# Fitting a helical minibinder to a putative pre-16S rRNA nuclease

This site posed a problem of mixed chemistry: hydrophobic side chains on the target's strands lay beside an acidic loop and an acidic helix. A binder had to cover the greasy surface while leaving the nearby carboxylates with either water or polar partners.

The target was a putative pre-16S rRNA nuclease from the Patescibacteria group: MNILGIDYGTKNIGLAINNDTEIAFPFRSISAGENAVEEIKDVCDEEMIDEIVLGMPTKMNRSQGTLAEEIKEFAEKLKEEINLPLEFEDELLSSEMTKKMMEDYSGKYDKDAVEAAVILQTFLDKNV

The starting design was a 75-residue minibinder: SEIARLEREVAELKAQKLQYQQEYQAVKRAEKANAGGSPELQARYRRQKAEIEDALQDVQVEKQAARERIRALRQ

Predicted starting complex, target first:
Amino acid sequence: MNILGIDYGTKNIGLAINNDTEIAFPFRSISAGENAVEEIKDVCDEEMIDEIVLGMPTKMNRSQGTLAEEIKEFAEKLKEEINLPLEFEDELLSSEMTKKMMEDYSGKYDKDAVEAAVILQTFLDKNV
Amino acid sequence: SEIARLEREVAELKAQKLQYQQEYQAVKRAEKANAGGSPELQARYRRQKAEIEDALQDVQVEKQAARERIRALRQ
């Protein structure tokens, strides 16, 4: 099963894939904006993605709650344009995993893509 | 043309990716079938999976680079 992990941000969006394995790989970063959903649709088609995992921050304060609402709106746009299952994953589950993946991929990949790989790896560890 | 060459490269990399994915699933099935095996056997399965994971990552990086080059040439 090919799964796309997404780390949403207001300026940049990170993407990661698992290539039908138990391991998340950073894929790339794209600009947030009016073309983002179309770019993600193209990635899903090109990489034969079966499911989307979208990061959701833990609601800890007002600013994070505002981002959570923006992410929910982005998810609705994805569902409208891309006919694939979509799951949310909590971004703050493991700082140790984040540190390890940043070390493993340091200097090789865009930081936003590595953060998306952390989100996807967290999902894979629970469900694979 | 350069675009045609790169498109052939992408197709070859997609085929390699599929082959590695199939090999990965075969190792997973063998690992599951031998769950009671020795520590040495389990370590061998882990090494096999890690090698295929590395190969898949390399193939994916090459494929993305080729597709990026095609997009640049089409501007």

Binder helix 1 ran along the target loop from N19 to I23, while helix 2 crossed the target's I17, F25 and F27 and reached its E46 and E47. A script chose each mutation and applied it to the running best. All structures and outcomes here were computed predictions, and none was measured in a lab.

## The acidic loop and its hydrophobic edge

Step 1, Y24->K in helix 1, was predicted to be severely damaging. The tyrosine had rested against target T21 and hydrogen-bonded to the backbone of target E22, whereas the lysine variant could not be placed reliably. A positive charge looks sensible beside an acidic loop, but apparently it could not replace the fit of the ring.

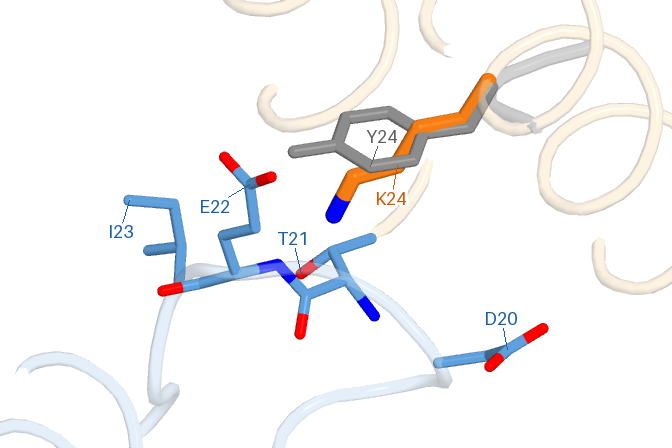
Y24->K overlaid on the earlier pose, with the old side chain gray, the new one orange, and target D20, T21, E22 and I23 blue. These views use one predicted model apiece and draw its polar contacts as dashes; only those that persist from model to model count as bonds in the text.

Step 2, E53->V in helix 2, outperformed the starting design in silico and became the running best. Glutamate had leaned on target I23. Valine kept that contact and added target T21, while binder Y24 gained a hydrogen bond to target E22. A compact nonpolar group probably suited this edge better than another carboxylate near the acidic loop.

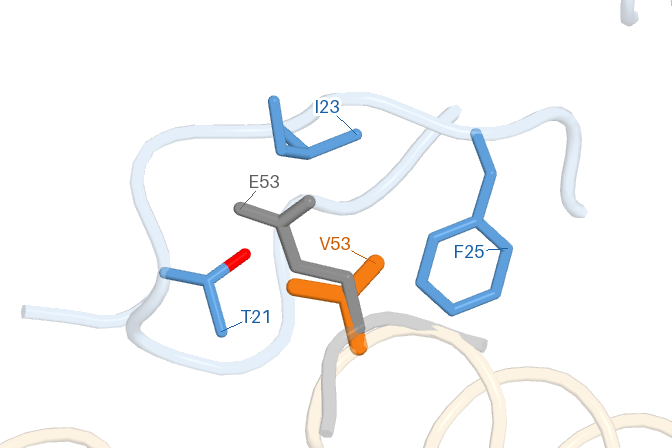
E53->V with target T21, I23 and F25.

Step 3, V53->I, was predicted to bind far worse. Valine had sat against target T21 and I23, but the binder now adopted a different pose, with isoleucine against target D104 and Y105. The mutation added only a methylene, which suggested little spare room for a larger branched side chain.

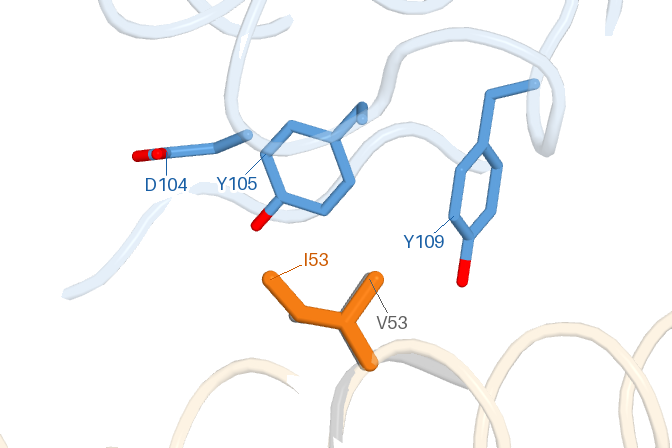
V53->I with target D104, Y105 and Y109, the old binder overlaid on the variant's pose.

Step 4, K28->R in helix 1, underperformed in silico. Lysine had formed a salt bridge with target E22, while arginine lay against target M101 in a rearranged complex. Keeping the positive charge was evidently not enough to preserve the arrangement.

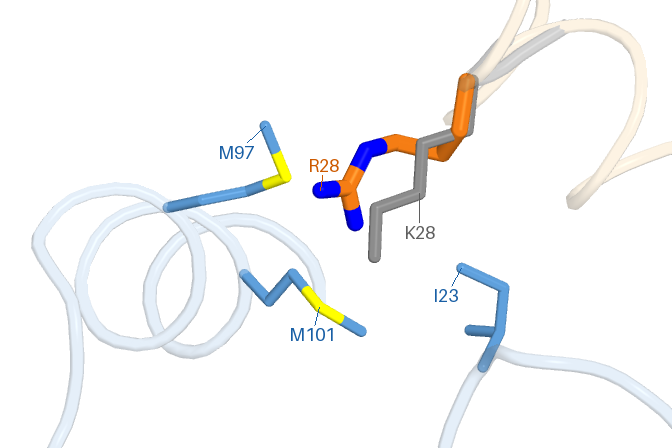
K28->R with target I23, M97 and M101, the old binder overlaid on the variant's pose.

## The strand surface and the neighboring loop

Step 5, Q60->F in helix 2, was predicted to be highly damaging. Glutamine had lain across target I17 and F25, and with phenylalanine no dependable pose emerged. Although an aromatic ring matched the hydrophobic character of this patch, it may have been too bulky to fit between helix and strands.

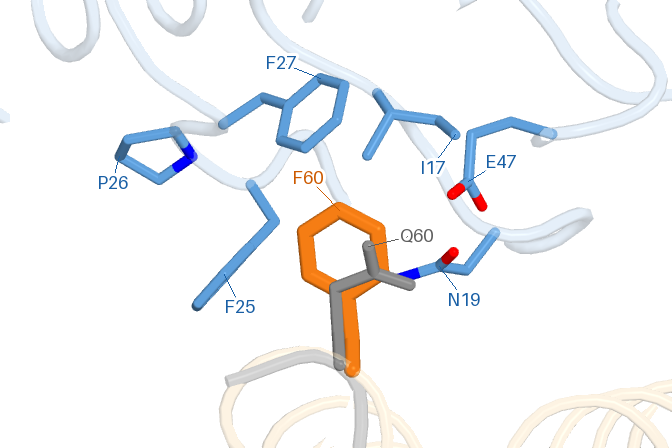
Q60->F with target I17, N19, F25, F27 and E47.

Step 6, K49->P in helix 2, was predicted to bind worse. The lysine's salt bridge to target E22 disappeared, proline made no lasting contact, and binder Y24 lost its hydrogen bond to the same glutamate. Proline also lacks the backbone NH that a helix uses, so lost charge and helix distortion could both have contributed.

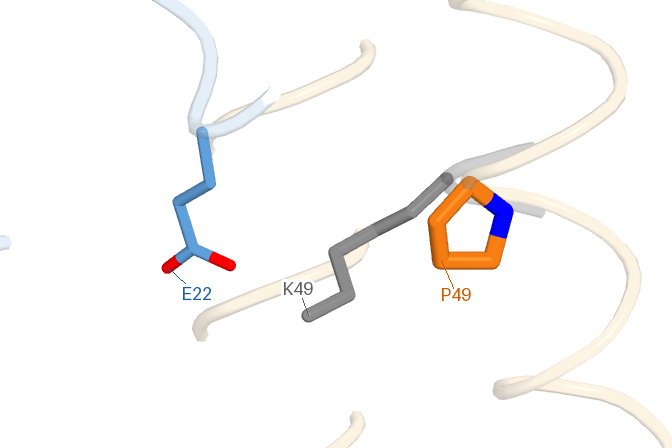
K49->P with target E22.

Step 7, Y24->W, underperformed by a wide margin in silico. Tyrosine had contacted target T21 and hydrogen-bonded to target E22. Tryptophan instead met target E22, I23 and Q121 in another pose. The indole is larger and holds its hydrogen-bond donor elsewhere, so it probably could not reproduce the phenol's fit.

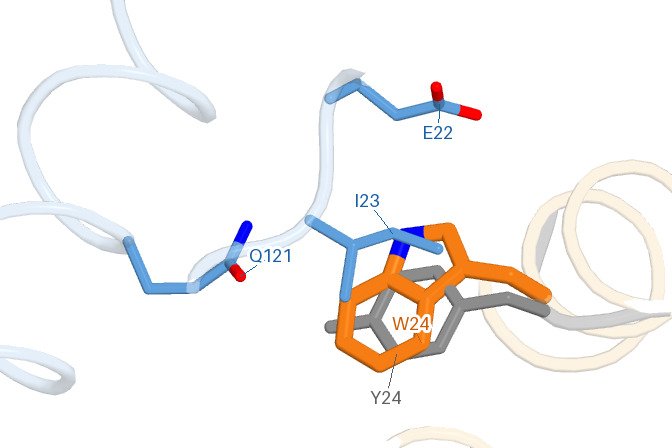
Y24->W with target E22, I23 and Q121, the old binder overlaid on the variant's pose.

Step 8, Q60->Y, was predicted to bind much worse. The glutamine's contacts with target I17 and F25 gave way to an uncertain placement of the binder. Tyrosine fared like phenylalanine despite its hydroxyl, pointing to ring size as the likelier difficulty.

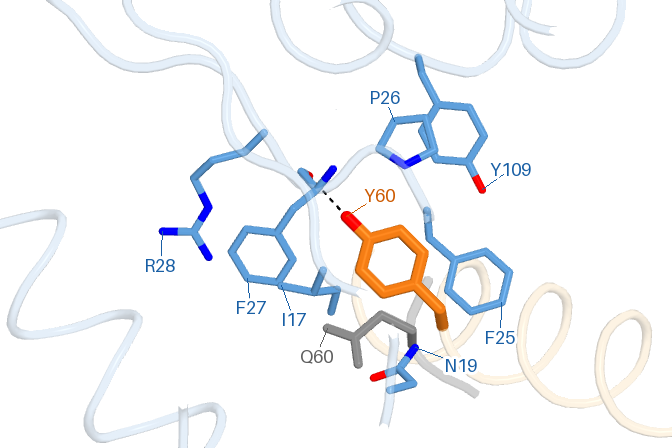
Q60->Y with target I17, N19, F25, F27, R28 and Y109.

Step 9, Q57->Y in helix 2, was predicted to be strongly damaging. Glutamine had rested on target F25 and hydrogen-bonded to target Y105. Tyrosine still touched F25, and it both packed against and hydrogen-bonded to target Y109. Those contacts looked reasonable and did not explain so large a setback.

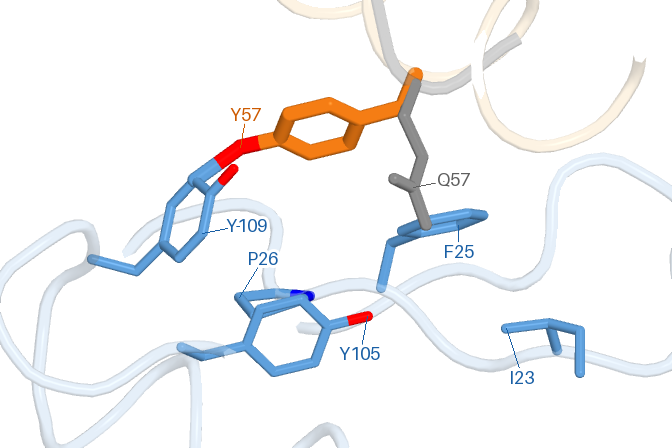
Q57->Y with target I23, F25, Y105 and Y109.

Step 10, K28->A, underperformed the running best in silico. The salt bridge to target E22 was gone, and in the altered pose alanine only grazed target I23. This suggested that the lysine helped hold helix 1 in register with the loop.

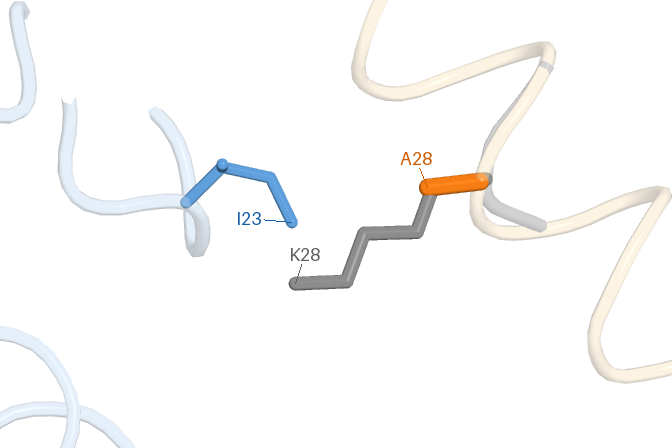
K28->A with target I23, the old binder overlaid on the variant's pose.

Step 11, Q57->L, was predicted to bind far worse. Leucine contacted target F25 and Y109 but could not make the glutamine's hydrogen bond to target Y105. Binder L56 and Q60 gained contacts with target F25 and F27, respectively, while binder V53 left target T21 and binder Q64 lost its hydrogen bond to the target's F27 backbone. Taken with the tyrosine result, this hinted that a slim, polar amide seated the helix better than extra hydrophobic surface did.

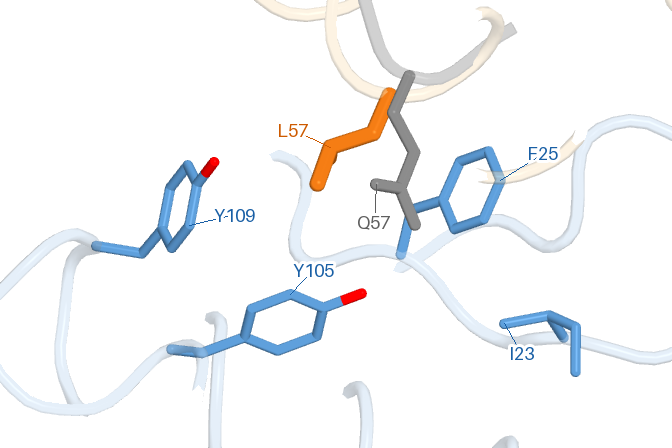
Q57->L with target I23, F25, Y105 and Y109.

Step 12, Q60->K, underperformed heavily in silico. Where glutamine had covered target I17 and F25, lysine yielded no trustworthy pose. Target E47 was nearby as a possible partner, but burying a charge against the hydrophobic strands may have cost more than pairing could repay.

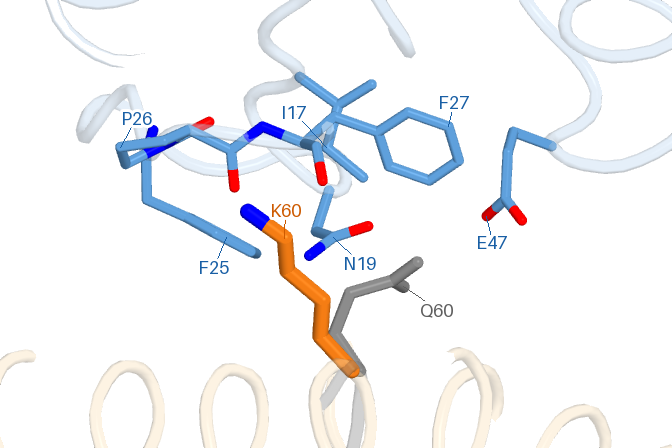
Q60->K overlaid on the earlier pose, with target I17, N19, F25, F27 and E47.

Step 13, Y24->H, was predicted to be damaging. Histidine preserved the contact with target T21 but dropped the hydrogen bond to target E22, and binder K28 lost its salt bridge there too. The setback was milder than with lysine or tryptophan, perhaps because the smaller ring still fitted while lacking tyrosine's reach. The running best still carried only E53->V.

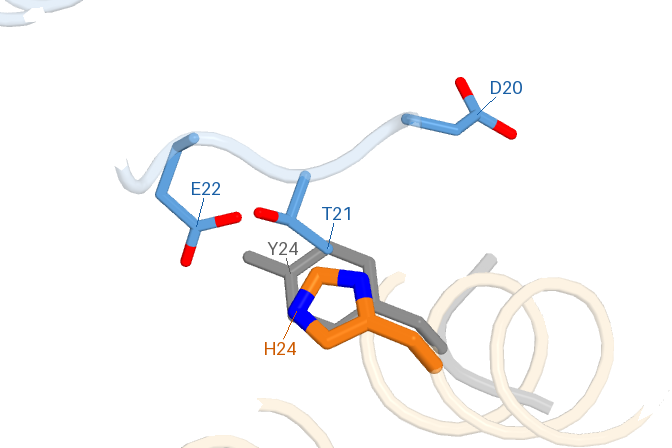
Y24->H with target D20, T21 and E22.

## The target's acidic helix

Step 14, K14->R in helix 1, was predicted to be advantageous and was carried forward alongside V53. Lysine had only brushed target E46, whereas arginine formed a salt bridge with it. The longer side chain and broad guanidinium group plausibly closed a gap that lysine spanned poorly.

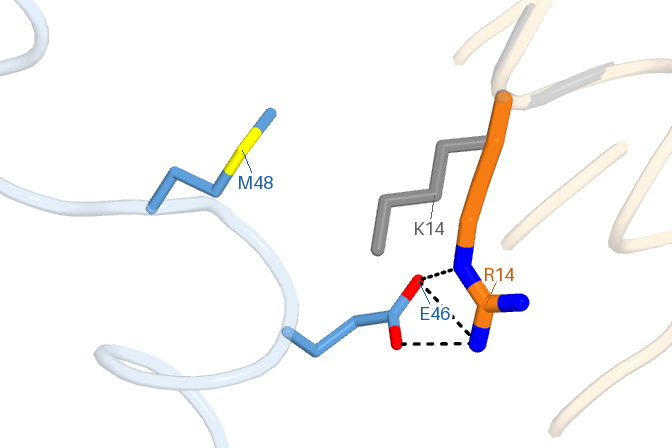
K14->R with target E46 and M48.

## The middle of binder helix 2

Step 15, L56->A, was predicted to bind far worse than the new running best. Leucine had made only glancing contact with target N19 and T21, yet the alanine variant had no reliable pose. Such light contacts did not explain the result, though leucine may have filled space or supported neighboring binder side chains.

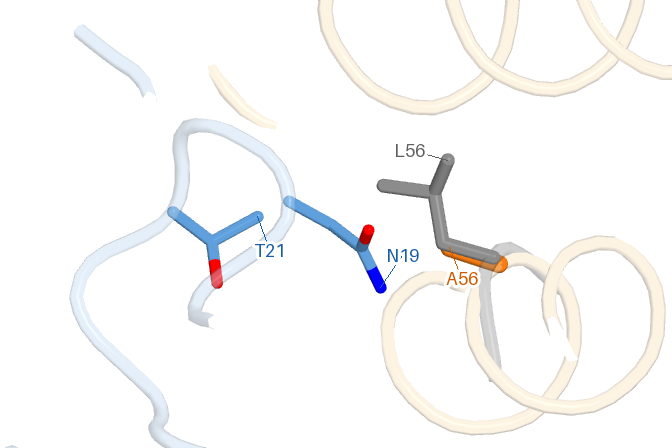
L56->A with target N19 and T21.

Step 16, L56->Y, underperformed sharply in silico. The leucine's light touch on target N19 and T21 was again replaced by an uncertain complex. With both a smaller and a larger residue disfavored, the position seemed to call for a medium-sized aliphatic side chain.

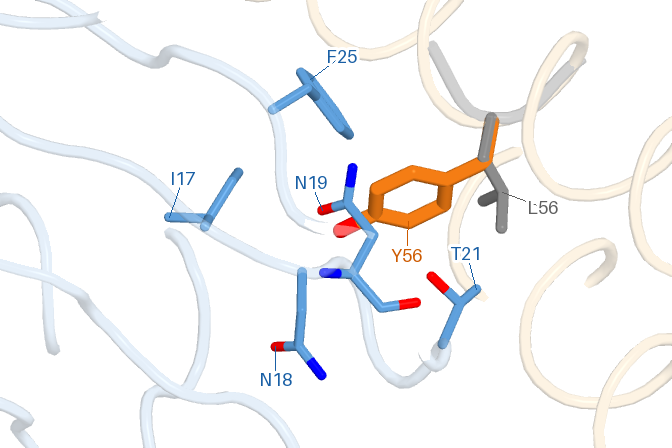
L56->Y overlaid on the earlier pose, with target I17, N18, N19, T21 and F25.

Step 17, Q60->V, was predicted to bind better and joined R14 and V53 in the running best. In the preceding design, glutamine had contacted target I17 and F25 and hydrogen-bonded to target E47. Valine gave up that bond and nestled against target I17 and F27. Farther along, binder R67 and R71 gained salt bridges to target D42, while binder Y24 lost a hydrogen bond to the target's E22 backbone and binder Q25 stopped packing against target D20.

Valine probably suited the strands because it offered nonpolar surface without the bulk of phenylalanine or tyrosine, or the charge of lysine. The new salt bridges may also have contributed.

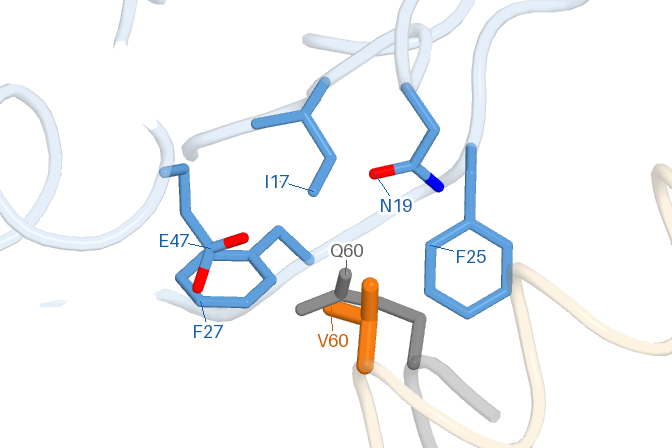
Q60->V with target I17, N19, F25, F27 and E47.

## Basic residues at and beyond the rim

Step 18, R44->S in helix 2, was predicted to be tolerated, with essentially no change, and was not carried forward. Neither side chain made a persistent contact with the target, consistent with a position outside the interface.

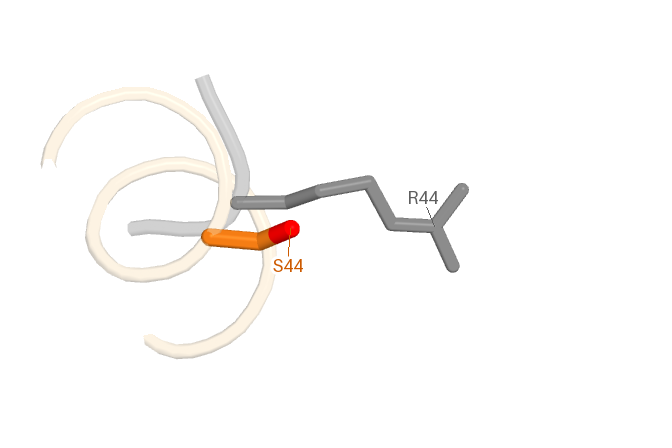
R44->S, with no target residue close enough to be drawn.

Step 19, K28->R on the updated running best, was predicted to be severely damaging. This time arginine retained the lysine's salt bridge to target E22. Binder Y24 and Q25 gained packing against target E22 and D20, respectively, but binder V53, V61 and Q64 lost theirs against target T21, F25 and F27. Accommodating arginine at the loop may have eased helix 2 away from the target. In both backgrounds, lysine's shape appeared to matter as well as its charge.

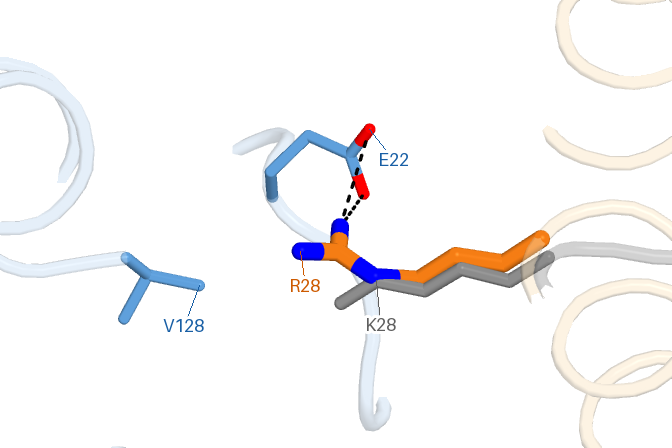
K28->R with target E22 and V128.

## The interface as a whole

The overall best design was K14->R/E53->V/Q60->V, which far outperformed the start in silico and had a confidently predicted interface.

Its sequence was: SEIARLEREVAELRAQKLQYQQEYQAVKRAEKANAGGSPELQARYRRQKAEIVDALQDVVVEKQAARERIRALRQ

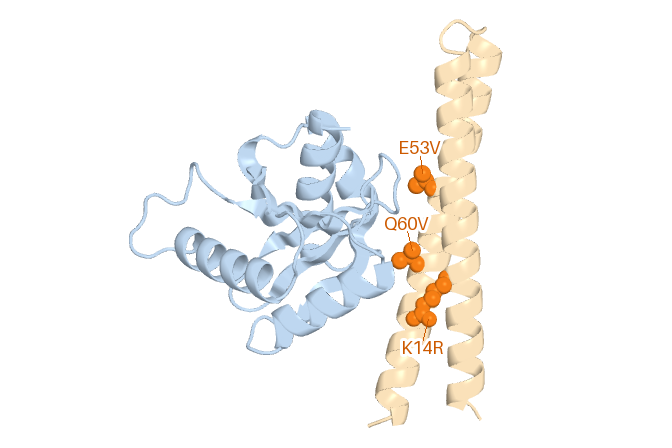
The whole final complex, with the target pale blue, the binder pale orange and the side chains of K14->R/E53->V/Q60->V as orange spheres.

The predictions favored a center of compact aliphatic side chains: binder V53 against target T21 and I23, binder V60 against target I17 and F27, and binder L56 beside target N19. They also favored keeping binder Y24 on target T21 and binder Q57 on target F25, since every replacement tried at those positions underperformed.

Around that center, they favored positive charges matched to the reach of each target acid, with arginine at binder position 14 for E46 and lysine at position 28 for E22. In the final model, binder K17, K63, R67 and R71 paired with the acidic helix, and binder Q21 and Q25 hydrogen-bonded to the loop backbone, although none of these was tested by mutation.

The binder changes to avoid, according to the predictions, were aromatic rings at 56, 57 and 60, leucine at 57, lysine at 60, alanine at 28 or 56, and proline at 49. Even isoleucine for valine at 53 and arginine for lysine at 28 were disfavored, so this target appeared to want side chains matched in size and shape as closely as in chemistry.